# Designing a minibinder against a Brachybacterium DUF3710 protein

The site on this DUF3710 domain-containing protein from Brachybacterium posed a mixed chemical problem. Its strands displayed nonpolar side chains, which tend to favor burial, while the surrounding loops carried acidic and basic groups, which are costly to remove from water without a partner. All structures and binding outcomes described here were predicted by computation, and none came from an assay.

Target sequence: MSETTAAATDEQATIYTAYEIDFMLGLRDTENGRITREQVGLRSAPEAAREFVTAAVTSGLRARGKVERSEDGQWLLGEEGQVVATALTAADRWLGIALAEGEAMRMAFIIKANDAIVMLTQDELDSFVVTALPGPEQVPASVADIVQAFLDGGNERTVSLRRTDLSAADDPIPLMFHVEQGGDRKIGHLPLDEEGILQVSDLPADGVAEAVRALWEEGASRAPGASA

Starting design, a helical binder of 86 residues: MADELAKEIMKIIYKYLFGGEGKDEQEELFEELEERIEELEEKMEKDPSAFNLESIYELRKLYFMRRFFIMFFPGSDKLLRRRRRR

In silico complex, binder last:
Amino acid sequence: MSETTAAATDEQATIYTAYEIDFMLGLRDTENGRITREQVGLRSAPEAAREFVTAAVTSGLRARGKVERSEDGQWLLGEEGQVVATALTAADRWLGIALAEGEAMRMAFIIKANDAIVMLTQDELDSFVVTALPGPEQVPASVADIVQAFLDGGNERTVSLRRTDLSAADDPIPLMFHVEQGGDRKIGHLPLDEEGILQVSDLPADGVAEAVRALWEEGASRAPGASA
Amino acid sequence: MADELAKEIMKIIYKYLFGGEGKDEQEELFEELEERIEELEEKMEKDPSAFNLESIYELRKLYFMRRFFIMFFPGSDKLLRRRRRR
Repeated sequence: MSETTAAATDEQATIYTAYEIDFMLGLRDTENGRITREQVGLRSAPEAAREFVTAAVTSGLRARGKVERSEDGQWLLGEEGQVVATALTAADRWLGIALAEGEAMRMAFIIKANDAIVMLTQDELDSFVVTALPGPEQVPASVADIVQAFLDGGNERTVSLRRTDLSAADDPIPLMFHVEQGGDRKIGHLPLDEEGILQVSDLPADGVAEAVRALWEEGASRAPGASA
Repeated sequence: MADELAKEIMKIIYKYLFGGEGKDEQEELFEELEERIEELEEKMEKDPSAFNLESIYELRKLYFMRRFFIMFFPGSDKLLRRRRRR
């Protein structure tokens, strides 16, 4: 079981709290950033508490050297934070990754802004491990490795992937993988039936990589080996 | 309260995946989740003492579970959109 440590070690990783991510998103008021909030499930602090939360966030970020107050009163992110904030506020594609085993729930998000790729992994309820990835072409392999390692770790495990594009933000593309109690592997894919349920097919041993590639590169949710 | 909802979400995920059952339960659970979130958000807006560590973590758990729920139920985005318009 070496699924997580090796994949992340070559990239810079910084931990931000949910309110710190929200602060960074608020530095640029863009539709893209509004969608990012929705995709990741972020909400701003209640209005009554917003000034206090902002003060705590900026004080903490400043103490950590992540932000500075300019002479004209603007908040300036350091180099790393600028990359993250730019990707979050200019994102054109979001890929959600949800992992379920028993009562355990884990999520990660791949966020693309042109050639910039940022991965957010929730390691606690209000914290995100943020990693920059090399580029869009490495995303399918990285995601497939995460999915494969998780499914290989035991039975009764489920992965849900969901791709959202800026041009079709209300129509995300789902893809699921599941390992049954008996060890049989299944893939859930489009089209939905009238009850909103994915079609389920057997997942061949090497099927994860092709299905993930099709999702990321083609925007397709289909069983491995099927034509678009 | 969030822990109880998490268990219900996982049960419905397993029902959905294996039997195609639970569509009415999905909608009921989504509404319960949204109502709990709205209650906490409204309380925090109206009463500053409700903005405390325990309530913040509860709200964060609920946000996480809402996102997790949506990830597993492909049609649930329509439920979320209808809710936002109210």

A script chose the substitutions. Each candidate was built from, and compared with, the best design so far, called the template.

## 1. K23I, F51Y and F68N

With K23I, F51Y and F68N, the candidate was a far poorer predicted binder. In the template, binder F68 lay against target A98, L99, A100, M105 and M107, binder F51 met target P46 and A49, and binder K23 hydrogen-bonded to the backbone of target E195. A polar asparagine probably suited the nonpolar strand patch badly, but the candidate could not be placed reliably on the target, and no substitution was tested alone.

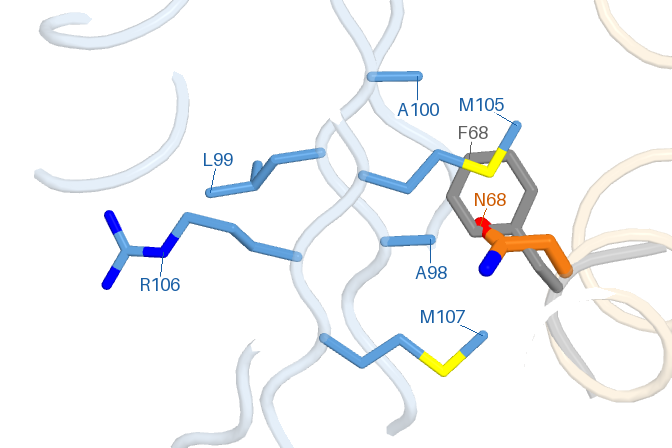
F68N beside target A98, A100, M105 and M107, with the old side chain gray, the new one orange and target residues blue. Throughout, dashed lines are the polar contacts of just the one model drawn; the text goes by what most predictions agree on, which may be fewer bonds.

## 2. R81K

R81K left predicted binding about the same and was not kept. On binder helix 4, lysine preserved the salt bridge to target D170 but lost arginine's hydrogen bond to that residue's backbone, suggesting that the bond added little.

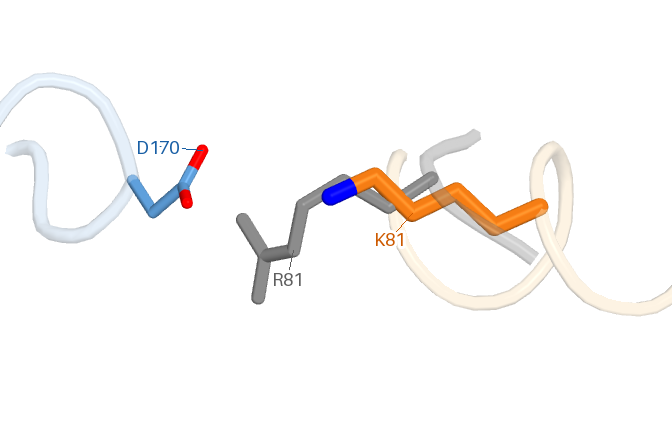
R81K beside target D170.

## 3. E27K

E27K gave a better predicted binder, which became the template. Neither side chain made a steady target contact from binder helix 2. Elsewhere, binder M10, L17 and F18 gained contacts with target E103, H178 and M176, respectively. The charge reversal may have suited the acidic loops or shifted the helices, but no direct contact explained the gain.

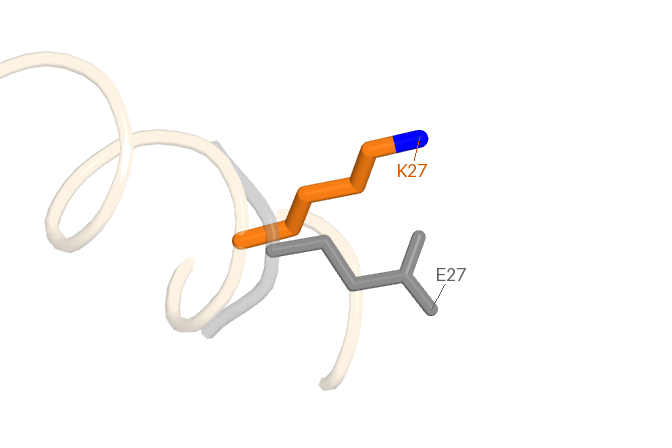
E27K, with no target residue near enough to draw.

## 4. A6K, Q26R and F72M

Together, A6K, Q26R and F72M made a better predicted binder, and all were carried forward. On binder helix 1, alanine had only grazed target M105. Lysine rested against it, hydrogen-bonded to the backbone of target E103 and formed a salt bridge with target E124.

Binder position 26 still had no steady partner. On binder helix 3, M72 retained phenylalanine's contacts with target A98, A100, T158 and S160, but not M176. Pairing lysine with the acidic loops was a plausible source of the gain, though it was not isolated.

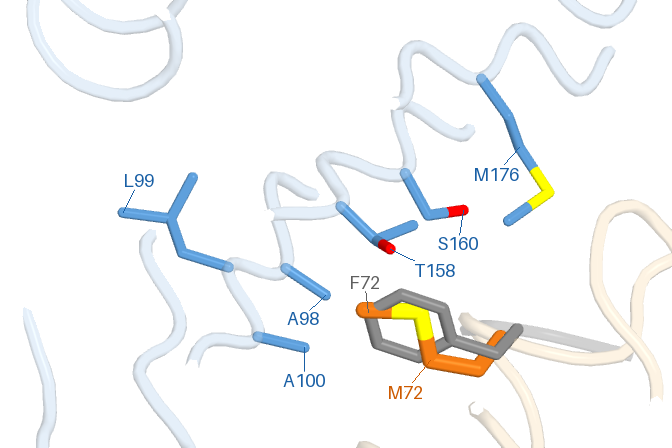
F72M among target A98, A100, T158, S160 and M176.

## 5. L17M, R60Q and F64E

The combination of L17M, R60Q and F64E was a much poorer predicted binder. Binder F64, on helix 3, had covered target M105 to M107 and Q122 to E124. Glutamate kept only Q122 of these and, despite a hydrogen bond to the backbone of target D126, sat near that residue's negative charge. Binder Q60 lacked arginine's salt bridge to D126, while binder residue 17 moved from target H178 to M176. Lost burial and charge repulsion were likely costs.

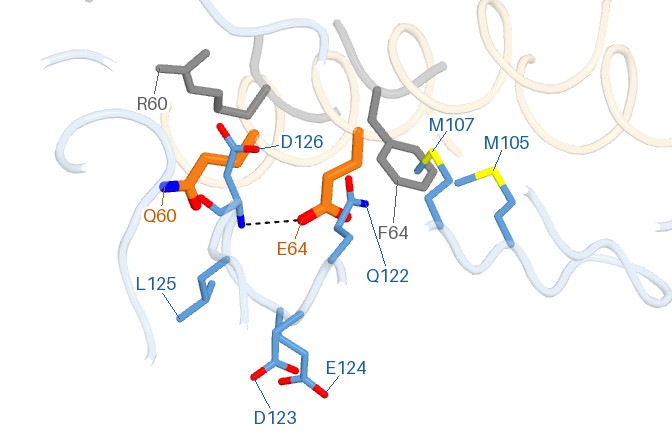
F64E and R60Q near target M105, M107, Q122 and D126.

## 6. F30R, F64E and M71I

A poorer predicted binder resulted from F30R, F64E and M71I. Binder position 30 had no steady target contact before or after. Binder I71 largely kept methionine's place on the strands, exchanging target I97 for F109. Binder E64 touched target M107 and hydrogen-bonded to Q122, but covered less of the target than the aromatic ring had, which may explain the decline.

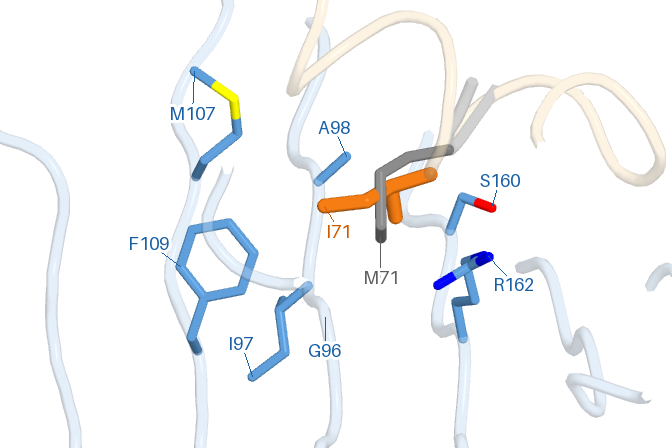
M71I beside target G96, I97, A98, F109, S160 and R162.

## 7. R60Q

Alone, R60Q produced a comparable predicted binder, and the template stood. On binder helix 3, arginine had contacted target A18, Y19 and the R43 backbone, and paired with target D126. Glutamine merely leaned on D126, although a new salt bridge between binder E41 and target R43 may have compensated. R60Q by itself therefore seemed insufficient to explain candidate 5.

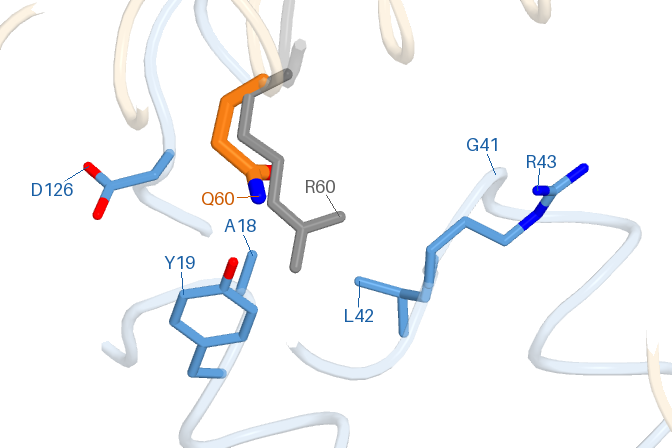
R60Q near target A18, Y19, R43 and D126.

## 8. K6E, R66Q and M71L

K6E, R66Q and M71L yielded a poorer predicted binder. Binder E6 lost lysine's bonds to target E103 and E124. Binder Q66 replaced a like-charge approach to target R43 with a hydrogen bond, and binder L71 traded target I97 for M107. Placing an acid beside acidic loops plausibly outweighed any relief near R43.

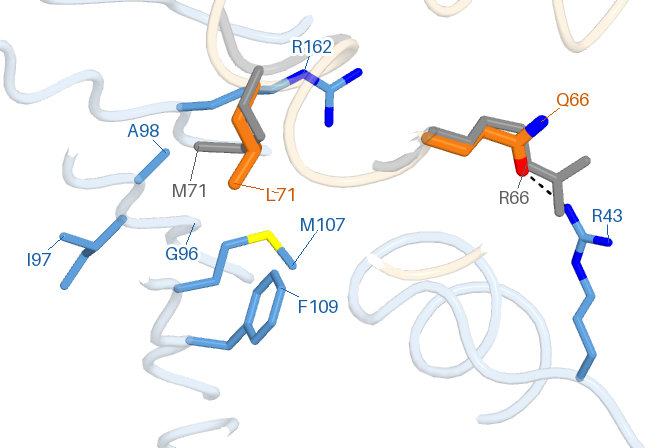
M71L and R66Q with target R43, A98, M107 and R162.

## 9. L17M

Predicted binding was essentially unchanged by L17M, which was not retained. Either nonpolar side chain reached target H178 from a binder loop. With L17M and R60Q each tolerated alone, F64E became the likeliest cause of the loss in candidate 5, though the substitutions could have interacted.

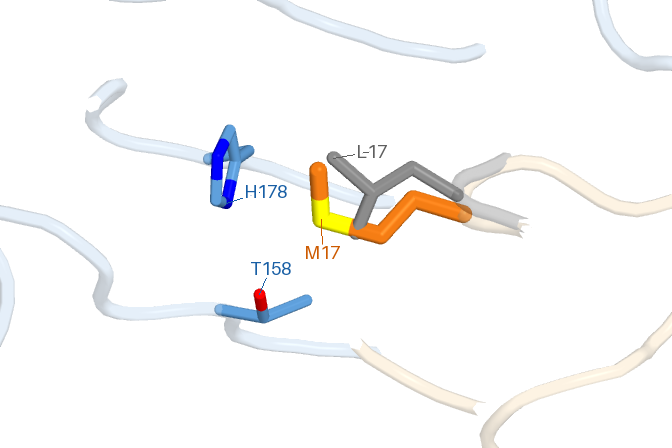
L17M near target T158 and H178.

## 10. K6F, E45L and R84Q

The candidate carrying K6F, E45L and R84Q was a far poorer predicted binder. Binder F6 touched target E103 and M105 but could not form lysine's salt bridge to E124. Binder L45, on helix 2, lost glutamate's hydrogen bond to the backbone of target E47, and binder Q84 lost arginine's pairing with target E38. Removing polar links across the interface probably had a cumulative cost.

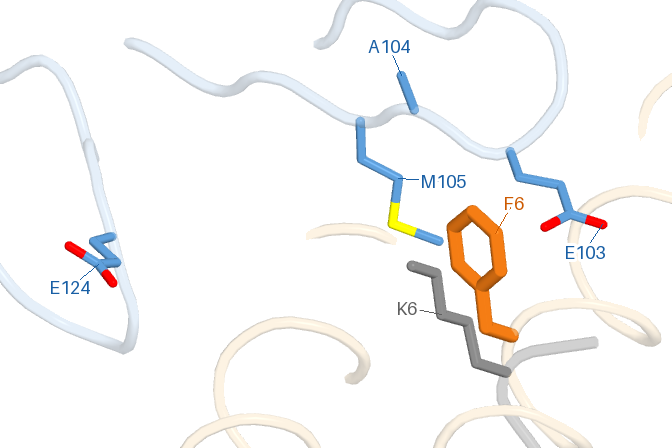
K6F beside target E103, M105 and E124.

## 11. R60E

R60E made the design a poorer predicted binder. The glutamate gained a salt bridge with target R43 but lay close to target D126, arginine's former partner. Since neutral glutamine had been tolerated, repulsion seemed a better explanation than the loss of the original salt bridge.

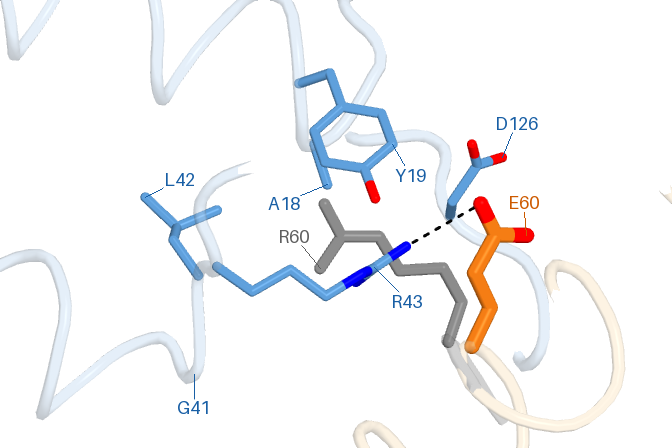
R60E near target Y19, R43 and D126.

## 12. D77N, K78Y and R84L

D77N, K78Y and R84L gave a similar predicted binder and were not adopted. Binder helix 4 lost its salt bridges from D77 to target R162, from R84 to target E38 and from the unchanged R81 to target D170. Binder position 78 had no steady partner either way. These pairs appeared dispensable, although a regained hydrogen bond from the binder I70 backbone to target R162 may have offset their loss.

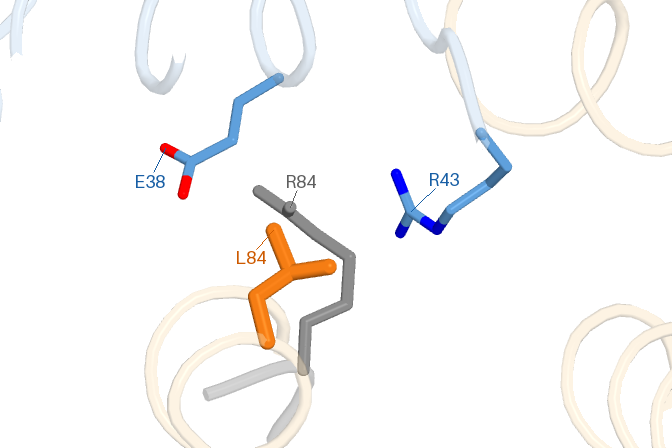
R84L near target E38 and R43.

## 13. E45W, F64M and R67N

Introducing E45W, F64M and R67N led to a poorer predicted binder. Binder W45 stayed against target P46 but lost the hydrogen bond to the E47 backbone. Of phenylalanine's partners, binder M64 kept only target M107 and Q122. Binder N67 bonded to the backbone of target Q39 and V40 but no longer reached F109. The reduced coverage at binder position 64 echoed earlier candidates, without proving it responsible.

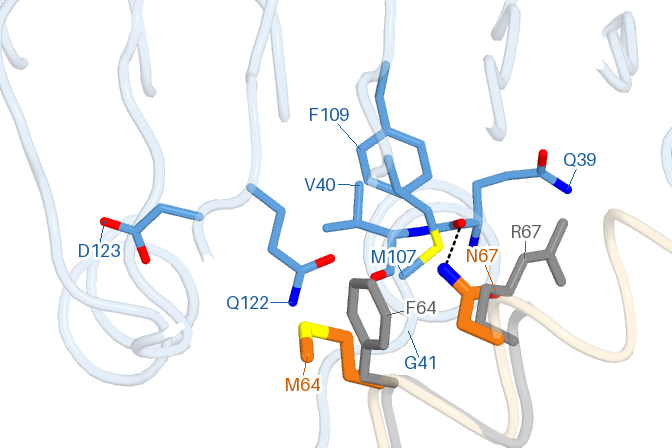
R67N and F64M among target Q39, V40, M107, F109 and Q122.

## 14. Y14K

With Y14K, the candidate was neither a better nor a poorer predicted binder, so tyrosine stayed. On binder helix 1, hydrogen bonds to the backbone of target E101 and G102 gave way to a salt bridge with target E156, apparently an even exchange.

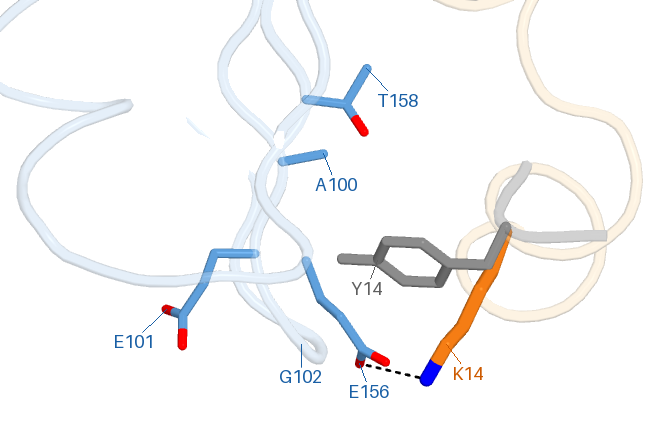
Y14K near target E101, G102 and E156.

## 15. R67M, M72L and R81Q

R67M, M72L and R81Q produced a poorer predicted binder. Binder M67 remained against target M107 and F109 but lost arginine's hydrogen bond to the Q39 backbone. Binder L72 lost target A98 and A100 and only brushed T158, S160 and M176, perhaps because branched leucine lacked methionine's reach. Binder Q81 let go of target D170. These effects could not be separated.

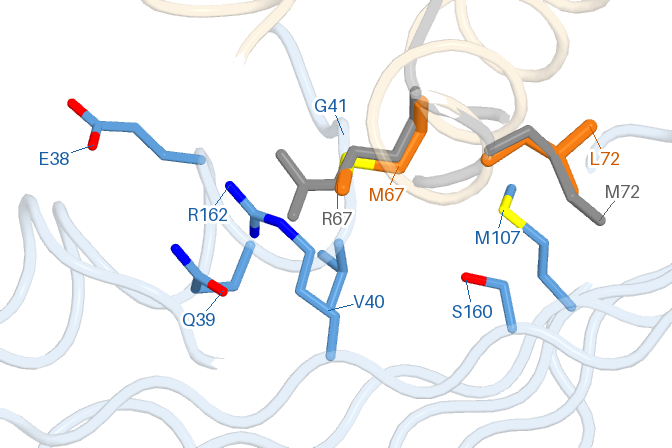
R67M and M72L with target Q39, M107, S160 and R162.

## The resulting design

Candidate 4 was the best overall. Carrying A6K, Q26R, E27K and F72M, it was a far better predicted binder than the starting design, with a confidently modelled interface.

Final sequence: MADELKKEIMKIIYKYLFGGEGKDERKELFEELEERIEELEEKMEKDPSAFNLESIYELRKLYFMRRFFIMMFPGSDKLLRRRRRR

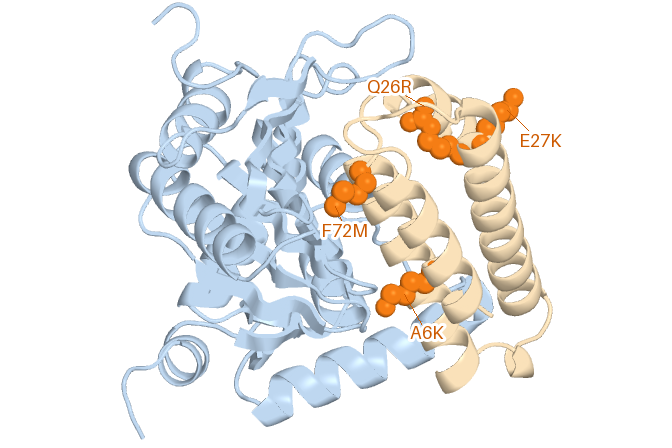
The final complex, with the target pale blue, the binder pale orange and side chains that differ from the start as orange spheres.

## What this target wants from a binder

The predictions favored a nonpolar face on binder helix 3, with F64, F68, M71 and M72 covering the target strands around A98, A100, M105 and M107. Around it, they favored lysine at binder position 6 beside target E124, and retained binder E45 and R67 as hydrogen-bond partners for the target backbone. Most of this evidence came from combined substitutions. Only lysine at binder position 27 helped in isolation, apparently indirectly.

Binder positions 14 and 17 and helix 4 tolerated some variation, and position 60 accepted arginine or glutamine. The predictions argued against small or polar replacements for the binder's central phenylalanines, and against acidic side chains at binder positions 6, 60 and 64, which faced the target's acidic loop from D123 to D126.